Q: The target is a DUF952 domain-containing protein from Vibrio, with this sequence: MLYHLLTKDDYRKYESTEYYKPASFKNDGFIHLAYKEQVQKILDCFFVGVNEVYLLEIDINAVAQSLKDEPPAGIVDNGVLYPHLYSPLWKQAVVKTIRLVTDSAGALKANL

The starting nanobody, numbered sequentially along its chain, is: QVQLQESGGGLVQAGGSLRLSCAVSGSISRINLMGWYRQAPGKQREFVASISIGGITYYRDSVKGRFTISRDNAKNTVYLQMNSLKPEDTAVYYCNAVVMRSSSTFNPVGYWGQGTQVTVSS

The two are predicted to dock like this:
């Protein structure tokens, strides 16, 4: 399974479309995804101060033909590659949506 | 534009210490992840240490206990205190800064400095 992380506002945009593209897609040509084991680090590093995040759980087989494992943006390969999706995200490729809210300590925990 | 300026490299004997600094300037208000990578001649660039804006630190195993990463968010500056240096720490050290272009989706972009030479003699 693959994951895409959205705030509430972007999740509402995702809900309203058959094929979802984040605003960055126009410039990058791909969507930033994550494997299960990468999600918590992304939350801890990049969603600091964010109280609510939506995880789109994506069937890897539904997107495999447009998927590349590449170094994280702006980082030379440190032995950890991240999945990049070189197409819009088809809504039917999303099998589940997980809503995360901060716990009593103010942390977002993915519990995947 | 974003510019990264490293300083603090040099020549030191084994067992010695150096402190690297990297100041980030330009049109940037929030740097999600700052870090250090290194590259020795003929080798791939390798991760050394990083620190998130929230203060979570990550280290390559071979430097744990010897190197300490810290950051000053007011100055957009990251530091690497390198103690108990070994000849195998000899490399060009590169500063890295990763920002989210949007606060709404995971959408990182990275910037690199030009590097600073660290040479540890035996």
């Amino acid at each position: 399974m693959l994951y895409h992380l959205l705030t509430k506002d972007d999740y509402r945009k995702y809900e309203s479309t058959e094929y979802y593209k984040p605003a960055s897609f126009k410039n990058d040509g791909f969507i930033h995804l994550a494997y299960k084991e990468q999600v918590q680090k992304i939350l801890d590093c990049f969603f600091v101060g964010v109280n609510e995040v939506y995880l789109l759980e994506i069937d890897i087989n539904a997107v495999a033909q447009s998927l590349k494992d590449e170094p994280p943006a702006g980082i030379v390969d440190n032995g950890v590659l991240y999945p990049h999706l070189y197409s819009p995200l088809w809504k039917q490729a999303v099998v589940k949506t997980i809503r995360l809210v901060t716990d009593s300590a103010g942390a977002l925990k993915a519990n995947l | 534009q974003v510019q990264l300026q490293e300083s603090g490299g040099g020549l030191v004997q084994a067992g010695g210490s150096l402190r690297l600094s990297c100041a980030v300037s330009g049109s940037i208000s929030r740097i999600n992840l700052m870090g250090w990578y290194r590259q020795a001649p003929g080798k791939q660039r390798e991760f050394v240490a990083s620190i998130s804006i929230g203060g979570i630190t990550y280290y390559r195993d071979s430097v744990k206990g010897r190197f300490t990463i810290s950051r000053d968010n007011a100055k957009n500056t990251v530091y690497l205190q390198m103690n108990s240096l070994k000849p195998e720490d000899t490399a060009v050290y590169y500063c890295n800064a990763v920002v989210m272009r949007s606060s709404s989706t995971f959408n990182p972009v990275g910037y690199w400095g030009q590097g600073t030479q660290v040479t540890v003699s035996s």

A: All structures and outcomes here come from computation rather than measurement.

Q: Is the target predicted to be bound less tightly after F106Q?

A: Yes, far less tightly. The binder's F106, in CDR3, nestles against target H32, I42, F46 and F47, and its backbone hydrogen-bonds with L5. With glutamine, no reliable complex emerges. A flexible polar amide probably suits this largely hydrophobic pocket poorly.

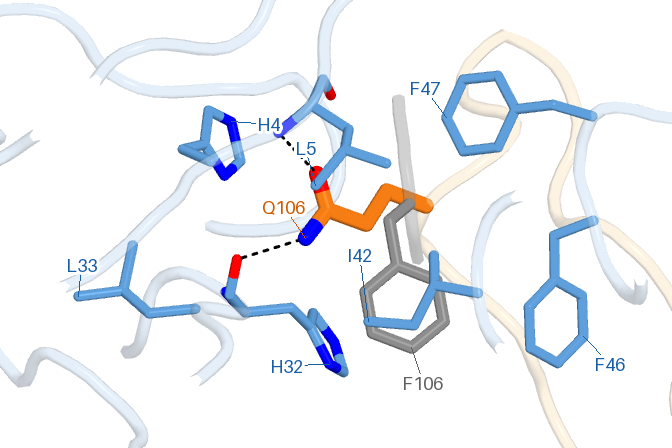
F106Q near target H32, I42, F46 and F47, with the old side chain gray, the new one orange and target residues blue. Dashes in these pictures mark polar contacts in a single prediction; only those that persist from model to model count as bonds in the text.

Q: How would you classify the predicted effect of I56L on binding?

A: Increased. This CDR2 position rests against target D44 with either side chain, and the binder's framework F47 gains contact with target D77. Leucine's different branching may fit better, though the contacts don't settle why. I56L is carried forward.

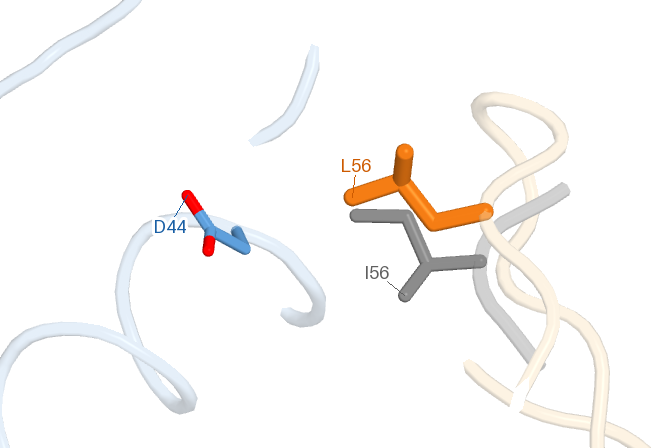
I56L beside target D44.

Q: Going by the predictions, would I regret ordering S104H?

A: Not really; expected binding is about unchanged. Histidine keeps this CDR3 position's backbone pairing with target T7, trading a hydrogen bond to D10 for one to T7. Contacts elsewhere come and go, perhaps cancelling out. Serine stays.

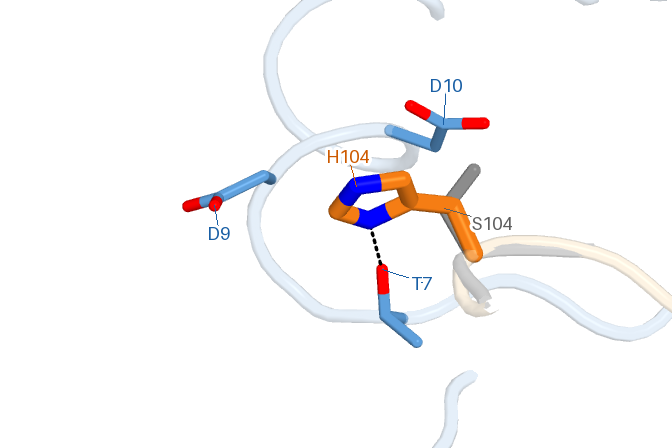
S104H with target T7, D9 and D10.

Q: With R101Y, would the modelled complex be more or less stable?

A: Less stable. The binder's R101, in CDR3, forms a salt bridge with target D28, whereas tyrosine finds no lasting partner. Losing the positive charge beside that carboxylate is the likely cost.

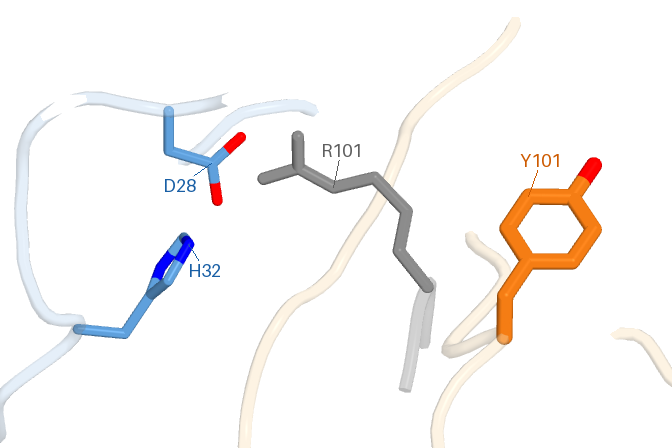
R101Y near target D28 and H32.

Q: Does L33G loosen the predicted grip on the target?

A: Yes, greatly. The binder's L33, in CDR1, only grazes target C45 and V76, yet glycine leaves no dependable binding pose. Such light contact hardly explains that; leucine may support the binder's own loops.

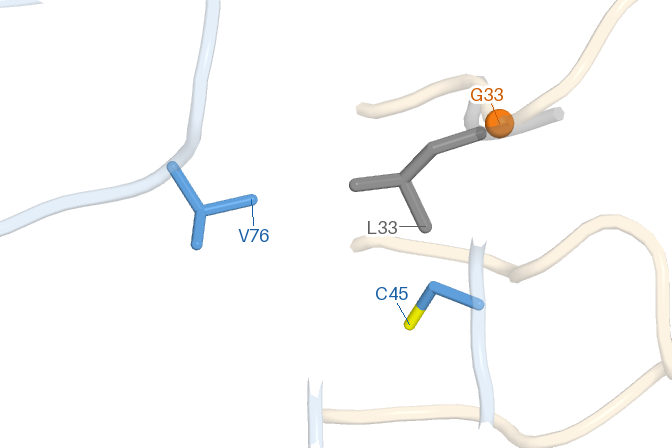
L33G, overlaid on the earlier design's pose, with target C45 and V76.

Q: Is computed binding increased, decreased or unchanged by F106E/G110D?

A: Sharply decreased. In CDR3, F106 fills the hydrophobic pocket and G110 makes a backbone hydrogen bond with target A73. The candidate has no convincing pose. Burying a carboxylate is probably costly, but the edits' effects can't be separated.

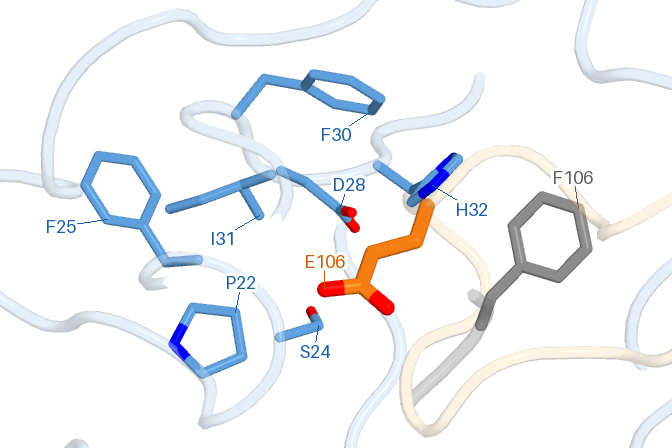
F106E, overlaid on the earlier design's pose, with target residues including F25, F30 and H32.

Q: Is F106Y an order I'd regret?

A: No, it improves predicted binding. Tyrosine keeps the contacts with target H32, I42, F46 and F47, gives up I75, and shows the backbone bond to L5 seen in the starting design. Binder R101 also gains target N27, and P108 gains F46 and A73. Retaining the large ring probably preserves the fit, though no hydrogen bond is evident for the hydroxyl. F106Y joins I56L.

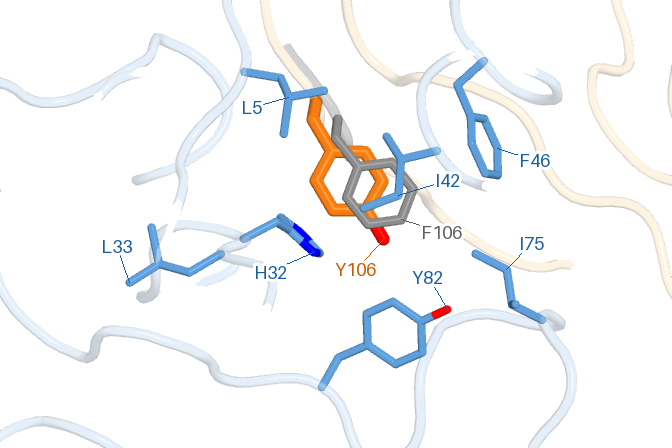
F106Y among target L5, H32, I42, F46 and Y82.

Q: Would S103A/Y106H make the predicted complex more or less stable?

A: Much less stable. The binder's S103 merely brushes target T7, while Y106 occupies the pocket; after both CDR3 edits, the binder has no trustworthy placement. Histidine's smaller, more polar ring may be inadequate, but neither edit appears alone.

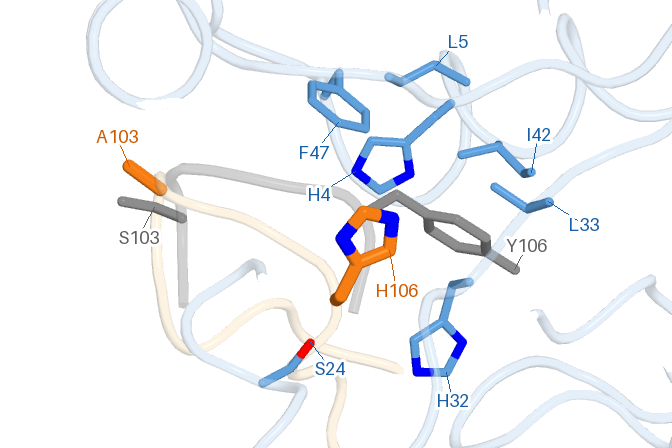
Y106H/S103A with target L5, H32, I42 and F47.

Q: Should I expect weaker binding after N32I?

A: Yes, far weaker in the model. The binder's N32, in CDR1, lies against target F46, and isoleucine yields no reliable complex. Despite the aromatic neighbour, a branched hydrophobic side chain may crowd this spot or distort the loop.

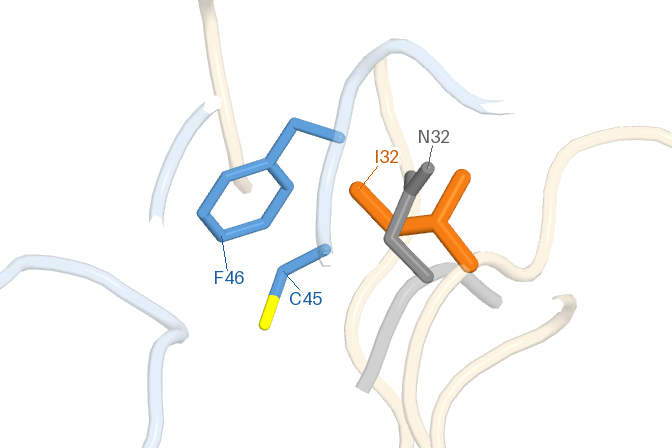
N32I beside target C45 and F46.

Q: How would you classify S52L?

A: Predicted binding is greatly decreased. Leucine still touches target C45 from CDR2, and binder L33 gains G74, but binder L56 loses D44 and Y58 loses K41 and C45. The extra bulk seems to push CDR2 off this target helix.

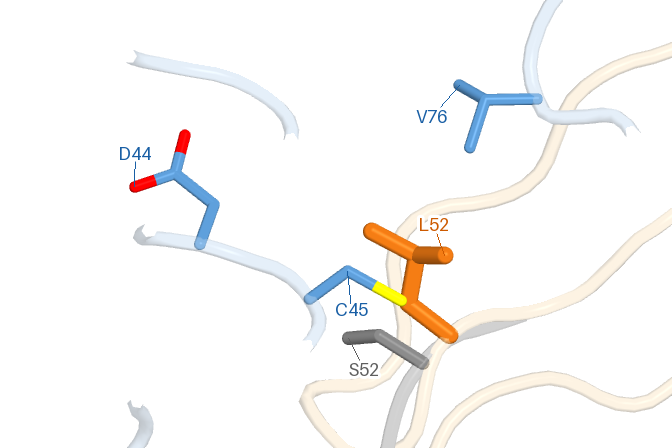
S52L near target D44, C45 and V76.

Q: Would I regret ordering I53L/S104M?

A: Probably; computed binding gets much worse. In CDR2, leucine loses isoleucine's contact with target V48. In CDR3, methionine keeps the backbone bonds to T7 and reaches D9, but only leans on D10, where serine makes a hydrogen bond. Either edit could be responsible.

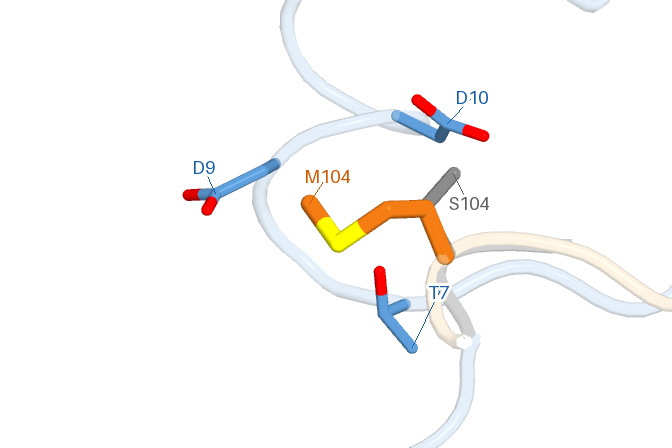
S104M with target T7, D9 and D10.

Q: If G54Y went in, would the modelled complex gain or lose stability?

A: It would lose a great deal. The binder's G54, in CDR2, skims target V48. Tyrosine makes fuller contact there, but binder S52 loses C45 and R101 loses N27. The loop may need glycine's small size or backbone freedom.

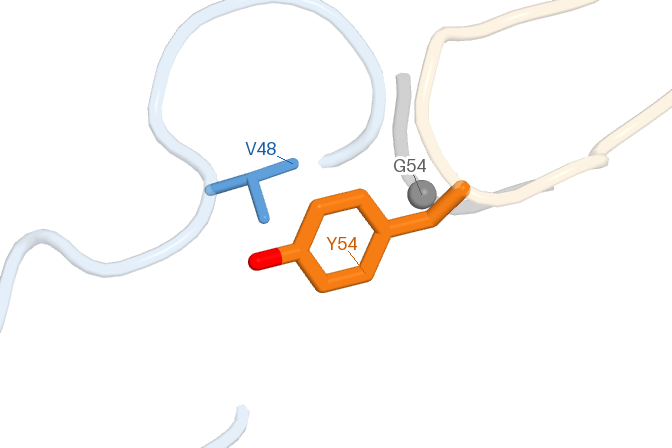
G54Y beside target V48.

Q: Is the target predicted to be held less tightly after P108L?

A: Yes, much less. The binder's P108 sits against target H32, F46 and A73, and leucine gives no credible pose. Proline probably both fits snugly and shapes CDR3 near the pocket residue.

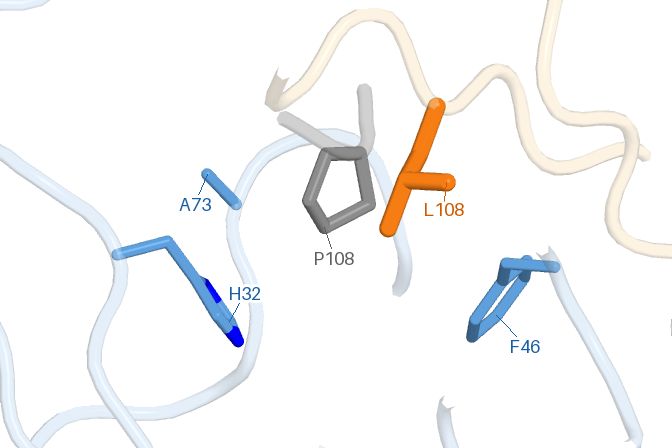
P108L with target H32, F46 and A73.

Q: Does T105N increase, decrease or preserve predicted binding?

A: It increases it. Threonine at this CDR3 position touches target L6, D10 and P22. Asparagine keeps L6, drops P22 and hydrogen-bonds to D10, its amide plausibly making a better partner for that carboxylate. T105N is added to the best design so far.

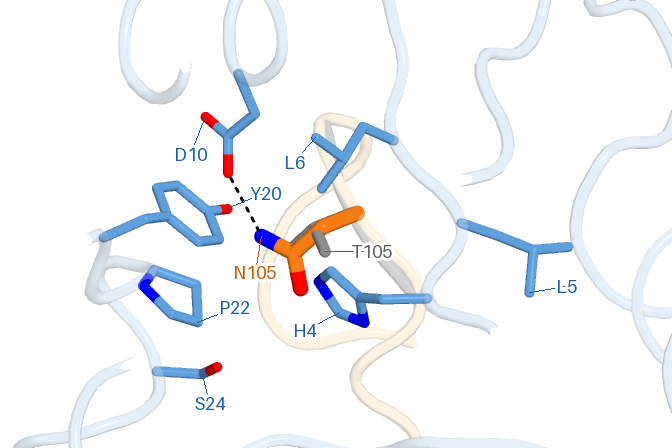
T105N near target L6, D10 and P22.

Q: Would I regret L33F/S104T, binding-wise?

A: Probably; predicted binding is far worse. At binder position 33, phenylalanine replaces glancing contacts with firmer ones to target C45, F46 and I75. Threonine at 104 keeps the backbone bonds to T7 and adds a hydrogen bond to D10. These apparent gains don't explain the decline, and neither edit can be singled out.

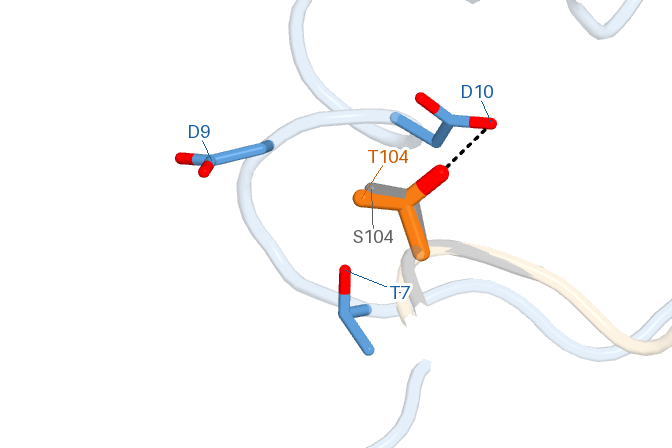
S104T with target T7, D9 and D10.

Q: With N32D/V99T, is the modelled complex more or less stable?

A: More stable. Aspartate in CDR1 touches target F46 just as asparagine does, and CDR3 position 99 makes no lasting target contact with either side chain. Both replacements keep a similar shape, but the contacts reveal neither the cause nor which edit helps. Both are kept.

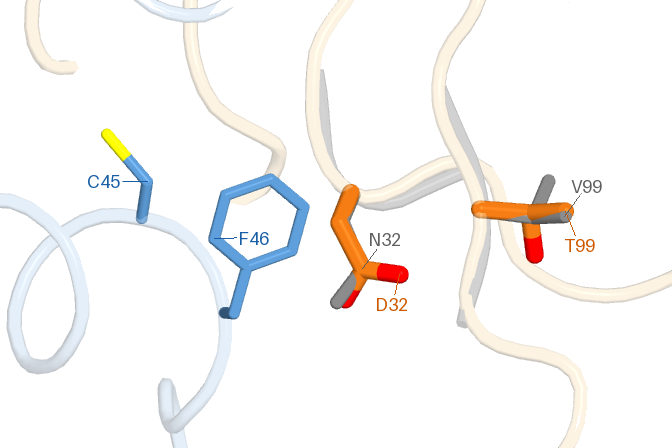
N32D/V99T with target C45 and F46.

Q: Which candidate is best overall?

A: This last one, carrying N32D/I56L/V99T/T105N/F106Y. It has a confidently modelled interface and is predicted to bind far better than the start.

Its sequence is: QVQLQESGGGLVQAGGSLRLSCAVSGSISRIDLMGWYRQAPGKQREFVASISIGGLTYYRDSVKGRFTISRDNAKNTVYLQMNSLKPEDTAVYYCNAVTMRSSSNYNPVGYWGQGTQVTVSS

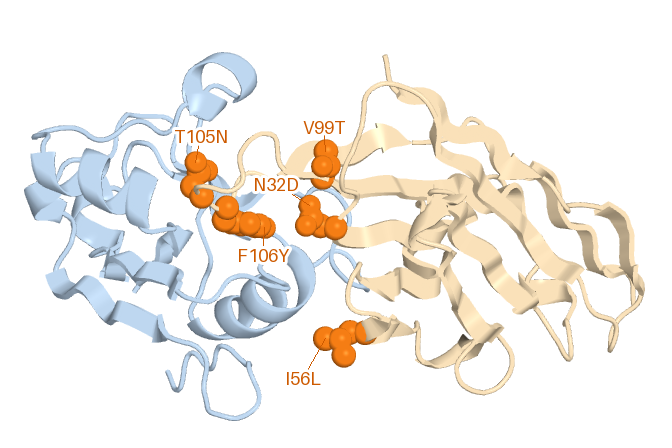
The whole final complex, with the target pale blue, the binder pale orange and side chains differing from the start as orange spheres.

Q: What does this target want from a binder?

A: The predictions favor a large aromatic at binder position 106, preferably tyrosine, in the pocket of target H32, I42, F46 and F47, with proline at 108 alongside. Binder V98 and M100 add hydrophobic cover over F46, though neither is varied here. On the polar side, they favor backbone pairing with target L5 and T7, asparagine at 105 for D10, and arginine at 101 near N27 and D28. Position 104 accepts serine or histidine.

In CDR2, they favor small residues at 52 and 54, leucine at 56 against target D44, and retaining I53 against V48 and Y58 against K41 and C45. In CDR1, they favor leucine at 33 and a compact polar residue at 32, with aspartate supported only together with T99.

They disfavor smaller polar or charged residues at 106, bulk at 52 or 54, isoleucine at 32, glycine at 33 and leucine at 108. Every predicted gain here comes from conservative edits, and extra contact alone is no guarantee of a better design.